Target, a DUF6916 domain-containing protein from an unclassified Brevundimonas: MSVESPPMLLQAYHFTPFAGRQWLVDTQPKAITIQLDEVENLRGGMPGGRDPFVLIFSTPWDTLLVEGHYLMRPGQDAEAVSIHLIPTQTAPGPRRKYHAVFN

Starting antibody Fv, numbered sequentially along each chain: VH: QVQLVESGGGVVQPGRSLRLSCAASGFTFSDSEMHWVRQTTGKGLEWVAIIWLDGSNKYYADSVKGRLTISRDNSKNTLYLQMNSLRVEDTALYYCAREGLIGEYIDTSKTIWGQGTMVTVSS VL: DIQMTQSPSTLSASVGDRVTITCRASQSIDDSLAWYQQKPGKAPNLLIYKASNLKSGVPSRFSGSGSGTEFTLTISSLQPDDFATYYCQQLYEPLTFGQGTRVEIK

Modelled complex:
């Protein structure tokens, strides 16, 4: 398709096939690897709007991404998706955790 | 300049307790995750524990769980290691270390070390 | 815990030699691997982080490579200041060190 599609409203089901899989984050000087641990559906949401959900990502301990918007892809050749990652300060365990909230 | 100074080591008998301190200066201590690492001639370097910025989350090596406790006092820029039920195999030079920050993306592999304090556990 | 195995344990070399030290992980750690140099009576100094990134101020004769389970520290032309003990460390989860490699003058 040579014409760009309109921006798509992202839904939980766009991510559930990738749960437990690694994603690439377009960082400099080279991309880093992040894992999608979980897609968590939330209750609530606006009538007629998106059903809200949270993506839970993790990195190795020695990799910490600051809060921000990142271009992320589920494979080297996949199209990137802009995802707002928020580091989780209180998550237990040795891996760094991040939430991406979709309301 | 960044400085970490350990203290509180000494010679103690097995089963006794010690408390180590690490005084930090030259950086914003409350913004740094802190570690304890120990070293022996037989086993080399061994990571001991890490503590999060606010002190609420702590993680320990299996060899020290339940006996050693990491803590911090951000108002005093001080890291602590409470060592209980000491064993001969805990004999080591104990270092404190700060995780480093690199560039626009944080990479925690960069670590800054103190000079260490010696703990000897013997009868 | 992830086990880190270094080889060799001791290495004898002359000034000017190319030195290679290997570290193997018991499971994939991606590139979450650091290399340290330690001289007697001193704290360890970081050389390499994220497998291949040279820390600022470290001489360019040091290089790191590898990913997954096998990693290499290379000194392209050994200098007198390089006689020391070298450690790898995984930082994937939970943190562990290799047993060290002592580089001695031949």
């Amino acid at each position: 398709m040579s014409v760009e599609s309109p921006p798509m409203l992202l839904q939980a089901y766009h991510f559930t096939p990738f749960a437990g899989r690694q994603w690439l984050v377009d960082t400099q000087p080279k991309a880093i690897t992040i894992q999608l641990d979980e897609v968590e559906n939330l209750r609530g949401g606006m009538p007629g709007g998106r059903d809200p959900f949270v993506l839970i990502f993790s990195t190795p301990w020695d990799t910490l991404l600051v809060e921000g918007h990142y271009l992320m892809r589920p494979g080297q050749d996949a199209e990137a998706v802009s995802i707002h990652l928020i580091p989780t300060q209180t998550a237990p365990g040795p891996r760094r955790k991040y939430h991406a909230v979709f309301n | 300049q960044v400085q970490l100074v350990e203290s509180g080591g000494g010679v103690v008998q097995p089963g006794r307790s010690l408390r180590l301190s690490c005084a930090a200066s030259g950086f914003t201590f409350s913004d740094s995750e802190m570690h304890w690492v120990r070293q022996t001639t037989g086993k080399g370097l061994e990571w001991v524990a890490i503590i999060w910025l606010d002190g609420s989350n702590k993680y320990y090596a299996d060899s020290v769980k339940g006996r050693l406790t990491i803590s911090r006092d951000n108002s005093k820029n001080t890291l602590y290691l409470q060592m209980n039920s000491l064993r001969v195999e805990d004999t080591a030079l104990y270092y404190c270390a700060r995780e480093g920050l690199i560039g626009e993306y944080i990479d925690t592999s960069k670590t800054i070390w103190g000079q260490g304090t010696m703990v000897t556990v013997s009868s | 815990d992830i086990q880190m195995t270094q080889s060799p344990s001791t290495l004898s070399a002359s000034v000017g030699d190319r030195v290679t030290i290997t570290c193997r992980a018991s499971q994939s750690i991606d590139d979450s691997l650091a290399w340290y140099q330690q001289k007697p009576g001193k704290a360890p100094n970081l050389l390499i982080y994220k497998a291949s990134n040279l820390k600022s101020g470290v001489p360019s004769r040091f290089s790191g490579s590898g990913s997954g389970t096998e990693f290499t520290l290379t000194i392209s032309s050994l200098q007198p200041d390089d006689f020391a003990t070298y450690y790898c460390q995984q930082l994937y989860e939970p943190l562990t060190f290799g047993q060290g490699t002592r580089v001695e003058i031949k």

Every structure and binding effect described here is a computational prediction, not a measurement.

## Mutant 1

VL K50Y with VL E93D was predicted to weaken binding relative to the start. VL K50 had formed a salt bridge with target D62 and a hydrogen bond with target T63, while VL E93 lay against target P94 and R95. Tyrosine removed the positive charge and aspartate shortened the reach, but the mutant could not be placed reliably, leaving the cause uncertain.

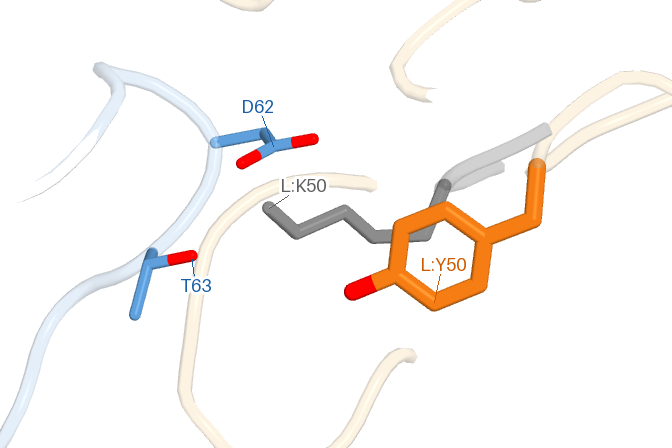
VL K50Y beside target D62 and T63, with the old side chain gray, the new one orange and target residues blue. In every panel, a dashed line is a polar contact in that particular model; only those that persist from model to model count as bonds in the text.

## Mutant 2

Combining VH Y59F, VH S109A and VL K50F was computed to be unfavorable. VH Y59 had rested on target P94, and VH S109 had no stable contact. No dependable complex emerged, although phenylalanine at VL 50 could not have reproduced lysine's polar bonds to target D62 and T63.

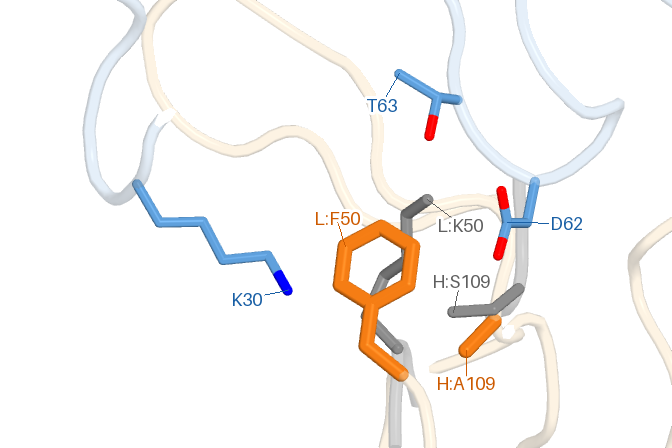
VL K50F and VH S109A with target K30, D62 and T63.

## Mutant 3

VL D30F, K50R and L91Y gave a large predicted loss. VL D30 had been peripheral, whereas VL L91 pressed against target D62 and made backbone hydrogen bonds to target W61 and D62. The new contacts were unresolved. Arginine preserved the charge at VL 50, so crowding by the larger side chains was one possible cause.

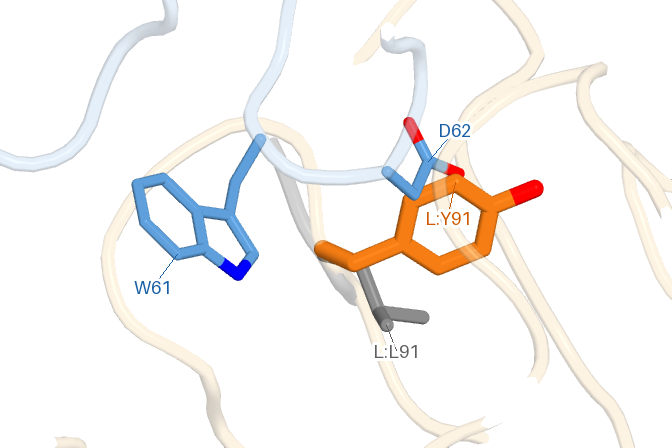
VL L91Y, laid onto the earlier pose, with target W61 and D62.

## Mutant 4

VL D31G, Y92A and L95Y left predicted binding about unchanged and were not kept. Glycine gave up the salt bridge to target K30. Alanine lost contacts with target P60 and R95 but retained the backbone hydrogen bond to target W61, and VH Y59 separated from target P94. VL Y95 packed against target W61, which leucine had only grazed, perhaps offsetting these losses.

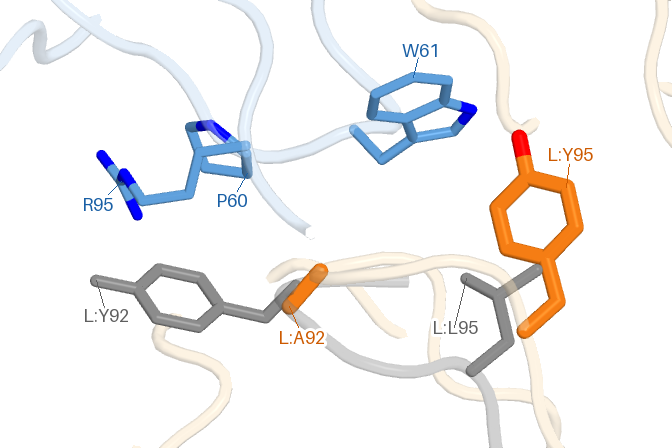
VL Y92A and L95Y with target P60, W61 and R95.

## Mutant 5

VH I106F, VL L91N and VL E93W were predicted to diminish binding. VH I106 had lightly touched target D62, T63 and L64, while VL L91 and E93 had made closer contacts. The swaps added two aromatic rings and made VL 91 polar, but without a trustworthy pose their effects could not be traced.

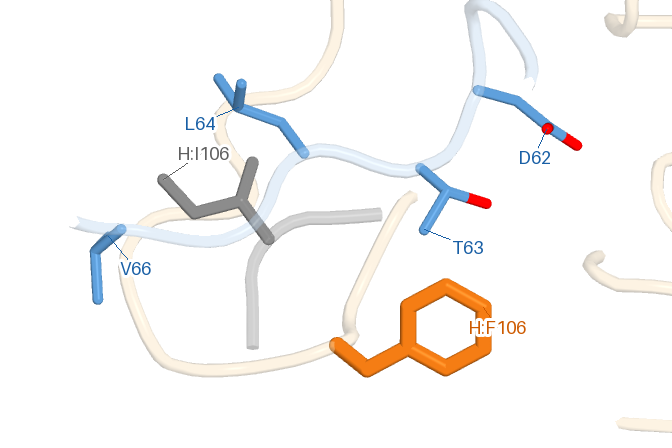
VH I106F, laid onto the earlier pose, with target D62, T63, L64 and V66.

## Mutant 6

VH W52L, VL S52E and VL L91F produced a predicted loss. VH W52 had packed against target W61, and VL S52 had no steady partner. Leucine may have offered less surface to that tryptophan, and phenylalanine may have fitted poorly beside target D62, though the mutant's placement was too uncertain to confirm either idea.

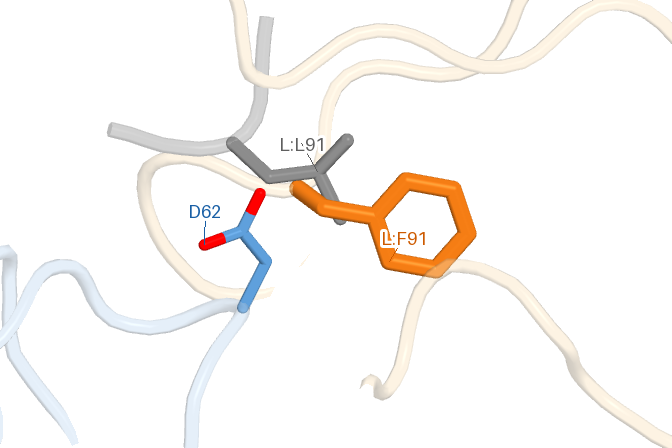
VL L91F with target D62.

## Mutant 7

Together, VH N57E, VL D30G and VL E93S were computed to be unfavorable, so the start remained the running best. VH N57 had hydrogen-bonded to the backbone of target Q89. Serine at VL 93 offered less surface to target P94 and R95 than glutamate had, but no reliable structure showed which swap mattered.

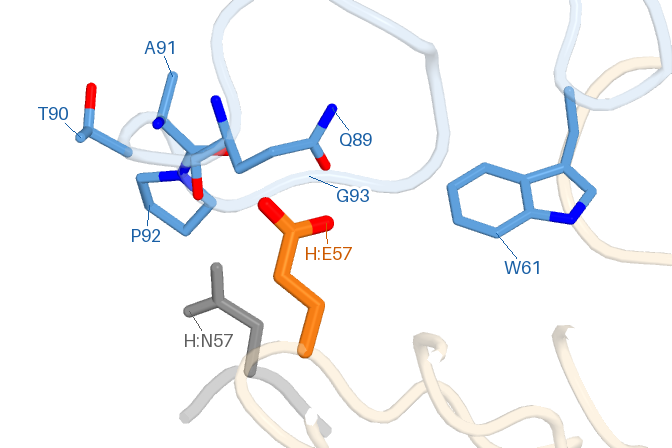
VH N57E with target W61, Q89, T90, A91, P92 and G93.

## Mutant 8

VL S52N with VL P94E was predicted to strengthen binding, and this mutant became the running best. Direct contacts explained little: neither old residue had a stable partner, VL N52 found none, and VL E94 only brushed target P94.

Nearby, VL L91 and L95 gained packing against target W61, and VL Y92 switched to a backbone hydrogen bond with target R95. VL L91 lost its backbone bond to target D62, and VL E93 left target P94. Replacing the rigid proline may have let CDR-L3 resettle around the tryptophan, although neither swap was tested alone.

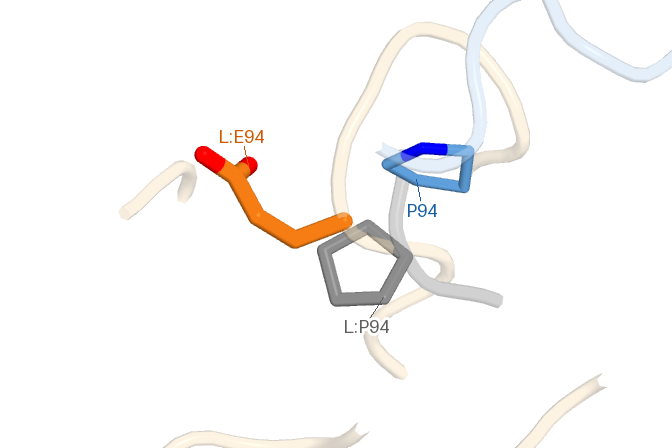
VL P94E with target P94.

## Mutant 9

VH D54E, VH I106N and VL D31G were computed to be roughly neutral and were not carried forward. Both VH positions made faint contacts at most, before and after. The salt bridges from VL D31 to target K30 and from VL K50 to target D62 both disappeared, suggesting that neither was essential in this pose. Loss of the latter was therefore unlikely to be the whole explanation for mutants 1 and 2.

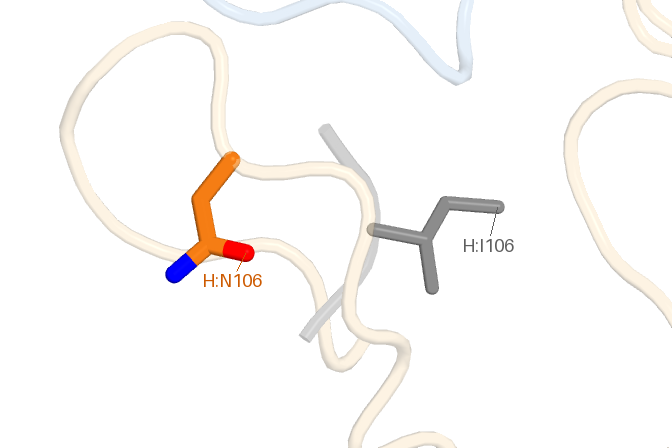
VH I106N, with the old binder laid onto the new pose and no target residue close enough to be drawn.

## Mutant 10

VH N57R, VL Y92W and VL L95I were predicted to weaken binding greatly. Arginine kept the hydrogen bond to the target Q89 backbone but lost contact with target T90. Tryptophan exchanged a hydrogen bond to target Q22 for packing against target T33 and R95, and VL E94 settled against target P94. Isoleucine lost leucine's contacts with target W61 and P94, while VH E33 also left target W61. Poorer burial of that tryptophan may have outweighed the added contacts.

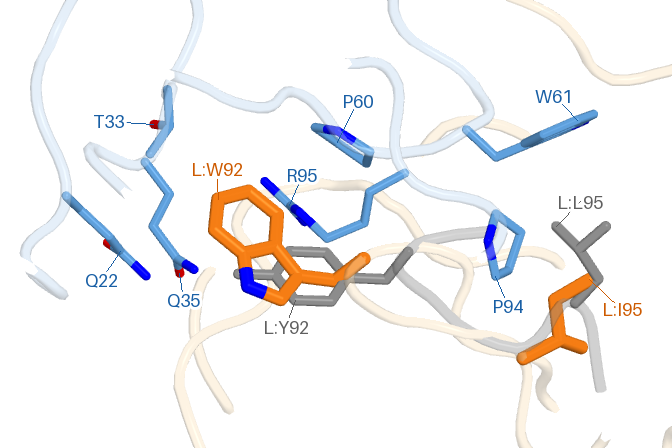
VL Y92W and L95I with target Q22, T33, Q35, P60, W61, P94 and R95.

## Mutant 11

With VH L101M, VH I106L and VL D30N, predicted binding hardly changed, and the running best stood. The longer methionine turned a glancing contact with target D62 into packing, while VH 106 lost its faint contact with the same residue. VL 30 still only skimmed target Q22 and T33. These small differences appeared to balance.

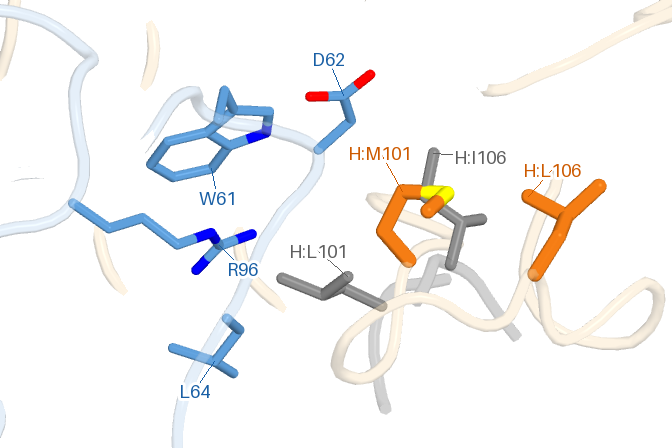
VH L101M and I106L with target W61, D62, L64 and R96.

## Mutant 12

VH N57S with VL L95F was computed to be strongly unfavorable. VH N57 had engaged target Q89 and T90, and VL L95 had lain against target W61 and P94. The mutant had no credible pose. Both positions had also changed in mutant 10, so their roles remained entangled. Aromatic bulk at VL 95 was not a sufficient explanation, since tyrosine had been tolerated in mutant 4, on a different background.

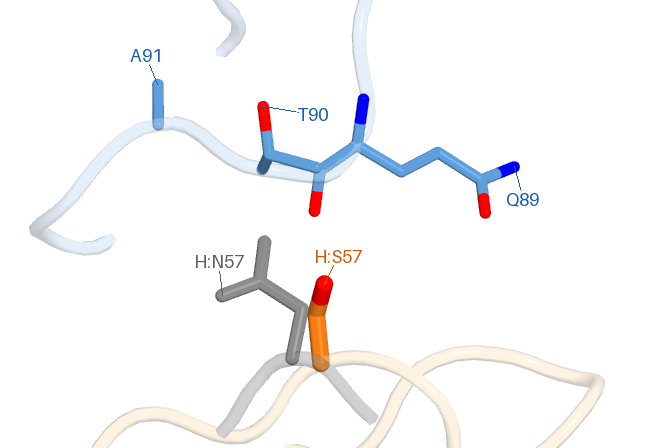
VH N57S, laid onto the earlier pose, with target Q89, T90 and A91.

## Mutant 13

VH N57E, E99R and E104N were predicted to boost binding, and all three entered the running best. The pose shifted. Where VH E104 had made only glancing contacts, asparagine packed against target T27 and Y70, formed backbone-to-backbone hydrogen bonds with target Q28 and V66, and made a further bond to the target Q28 backbone. A neutral amide plausibly suited this stretch better than a carboxylate.

VH R99 traded glutamate's contacts with target W61 for packing and a hydrogen bond to the backbone at target D62, despite lying near the like-charged target R96. VH E57 still touched target Q89 but lost the hydrogen bond. VH E33, I50 and W52 left target W61, with VH W52 moving to target L64 and P87, and VH Y105 reached target T27. No single swap could be credited with this rearrangement.

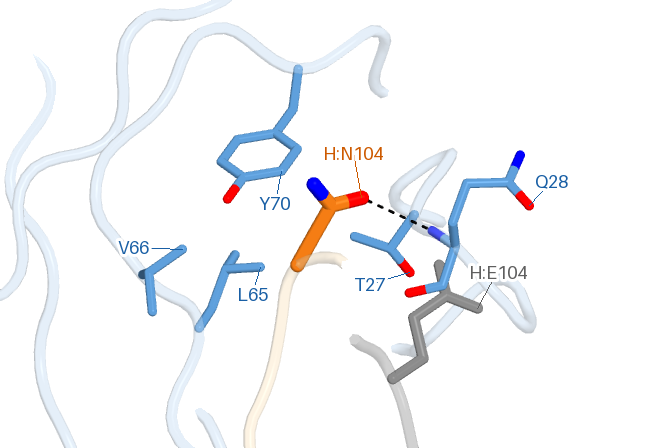
VH E104N, with the old binder laid onto the new pose, beside target T27, Q28, L65, V66 and Y70.

## Mutant 14

VH Y59L, VH K110N and VL E94P yielded a predicted gain and were carried forward. Leucine kept tyrosine's contact with target W61 but dropped target A91 and P92, and VH 110 had no stable contact in either form. The restored VL proline packed against target W61, which glutamate had barely reached.

VH I50 returned to target W61 and VH L101 gained target V66, although VH W52 left target L64 and VL L91 lost its backbone bond to target W61. A fuller nonpolar enclosure of the tryptophan may have explained the gain. Read alongside mutant 8, this suggested that the preference at VL 94 depended on the pose.

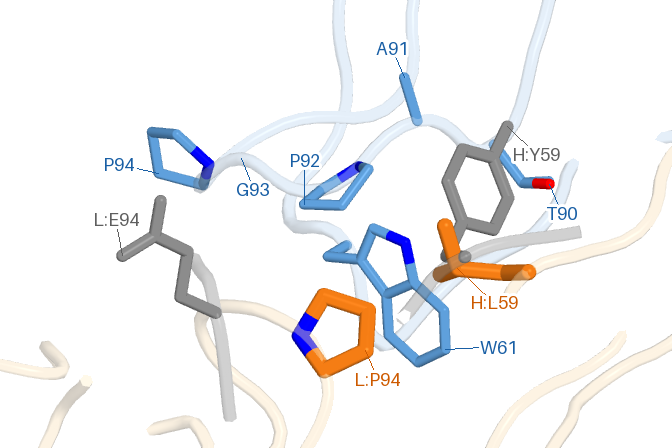
VH Y59L and VL E94P with target W61, T90, A91, P92, G93 and P94.

## Mutant 15

VH L53V, L101Y and D107G were predicted to diminish binding sharply and were discarded. VH L101 had packed against target V66, whereas VH L53 and D107 had been marginal. Tyrosine may have crowded the valine, or glycine may have loosened CDR-H3, but the new interface could not be modelled with confidence.

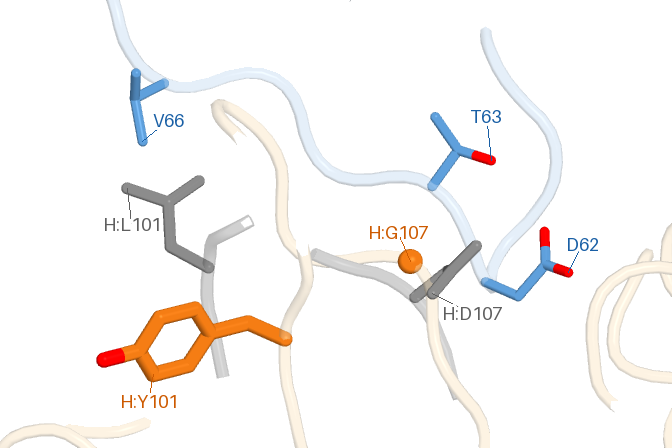
VH D107G and L101Y with target D62, T63 and V66.

## The final design

Mutant 14 was the overall best, with a large predicted gain over the start. It carried VH N57E, Y59L, E99R, E104N and K110N, plus VL S52N; VL 94 had reverted to proline.

Final sequence: VH: QVQLVESGGGVVQPGRSLRLSCAASGFTFSDSEMHWVRQTTGKGLEWVAIIWLDGSEKLYADSVKGRLTISRDNSKNTLYLQMNSLRVEDTALYYCARRGLIGNYIDTSNTIWGQGTMVTVSS VL: DIQMTQSPSTLSASVGDRVTITCRASQSIDDSLAWYQQKPGKAPNLLIYKANNLKSGVPSRFSGSGSGTEFTLTISSLQPDDFATYYCQQLYEPLTFGQGTRVEIK

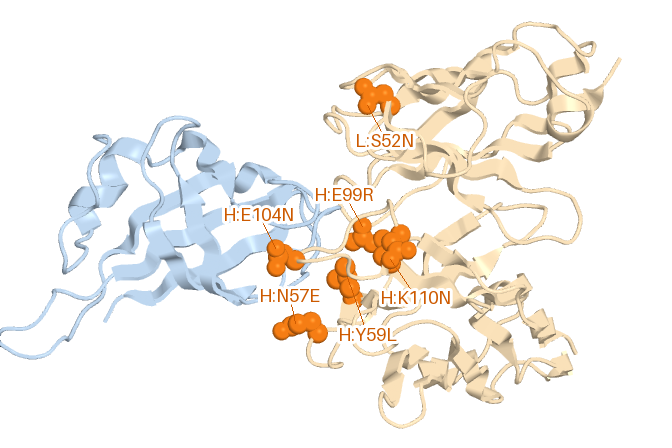
The final complex, with the target pale blue, the binder pale orange and side chains that differ from the start as orange spheres.

## What the predictions favored

The final interface, which was confidently modelled, surrounded target W61 with the nonpolar side chains of VH I50, VH L59, VL P94 and VL L95. Target D62 was held by a positive charge at VL K50, a hydrogen bond from VL S32, and bonds to its backbone from VH R99 and VL L91. The acidic VH E33 paired with target R96.

Along CDR-H3, the predictions favored a neutral amide at VH 104 among hydrophobic and aromatic neighbors. VH L101 met target V66, VH I102 met target P29, and VH Y105 spanned target T27 to P29, I32, T63 and L65. VH I106 added packing and a backbone hydrogen bond at target L64.

The predictions argued against replacing VL K50, L91 or E93, shrinking VH W52, or uncovering target W61 without compensating contacts, although each warning came from combined swaps. The salt bridge to target K30 appeared dispensable, and swaps at VH 57 and VL 94 were best judged together with the accompanying changes.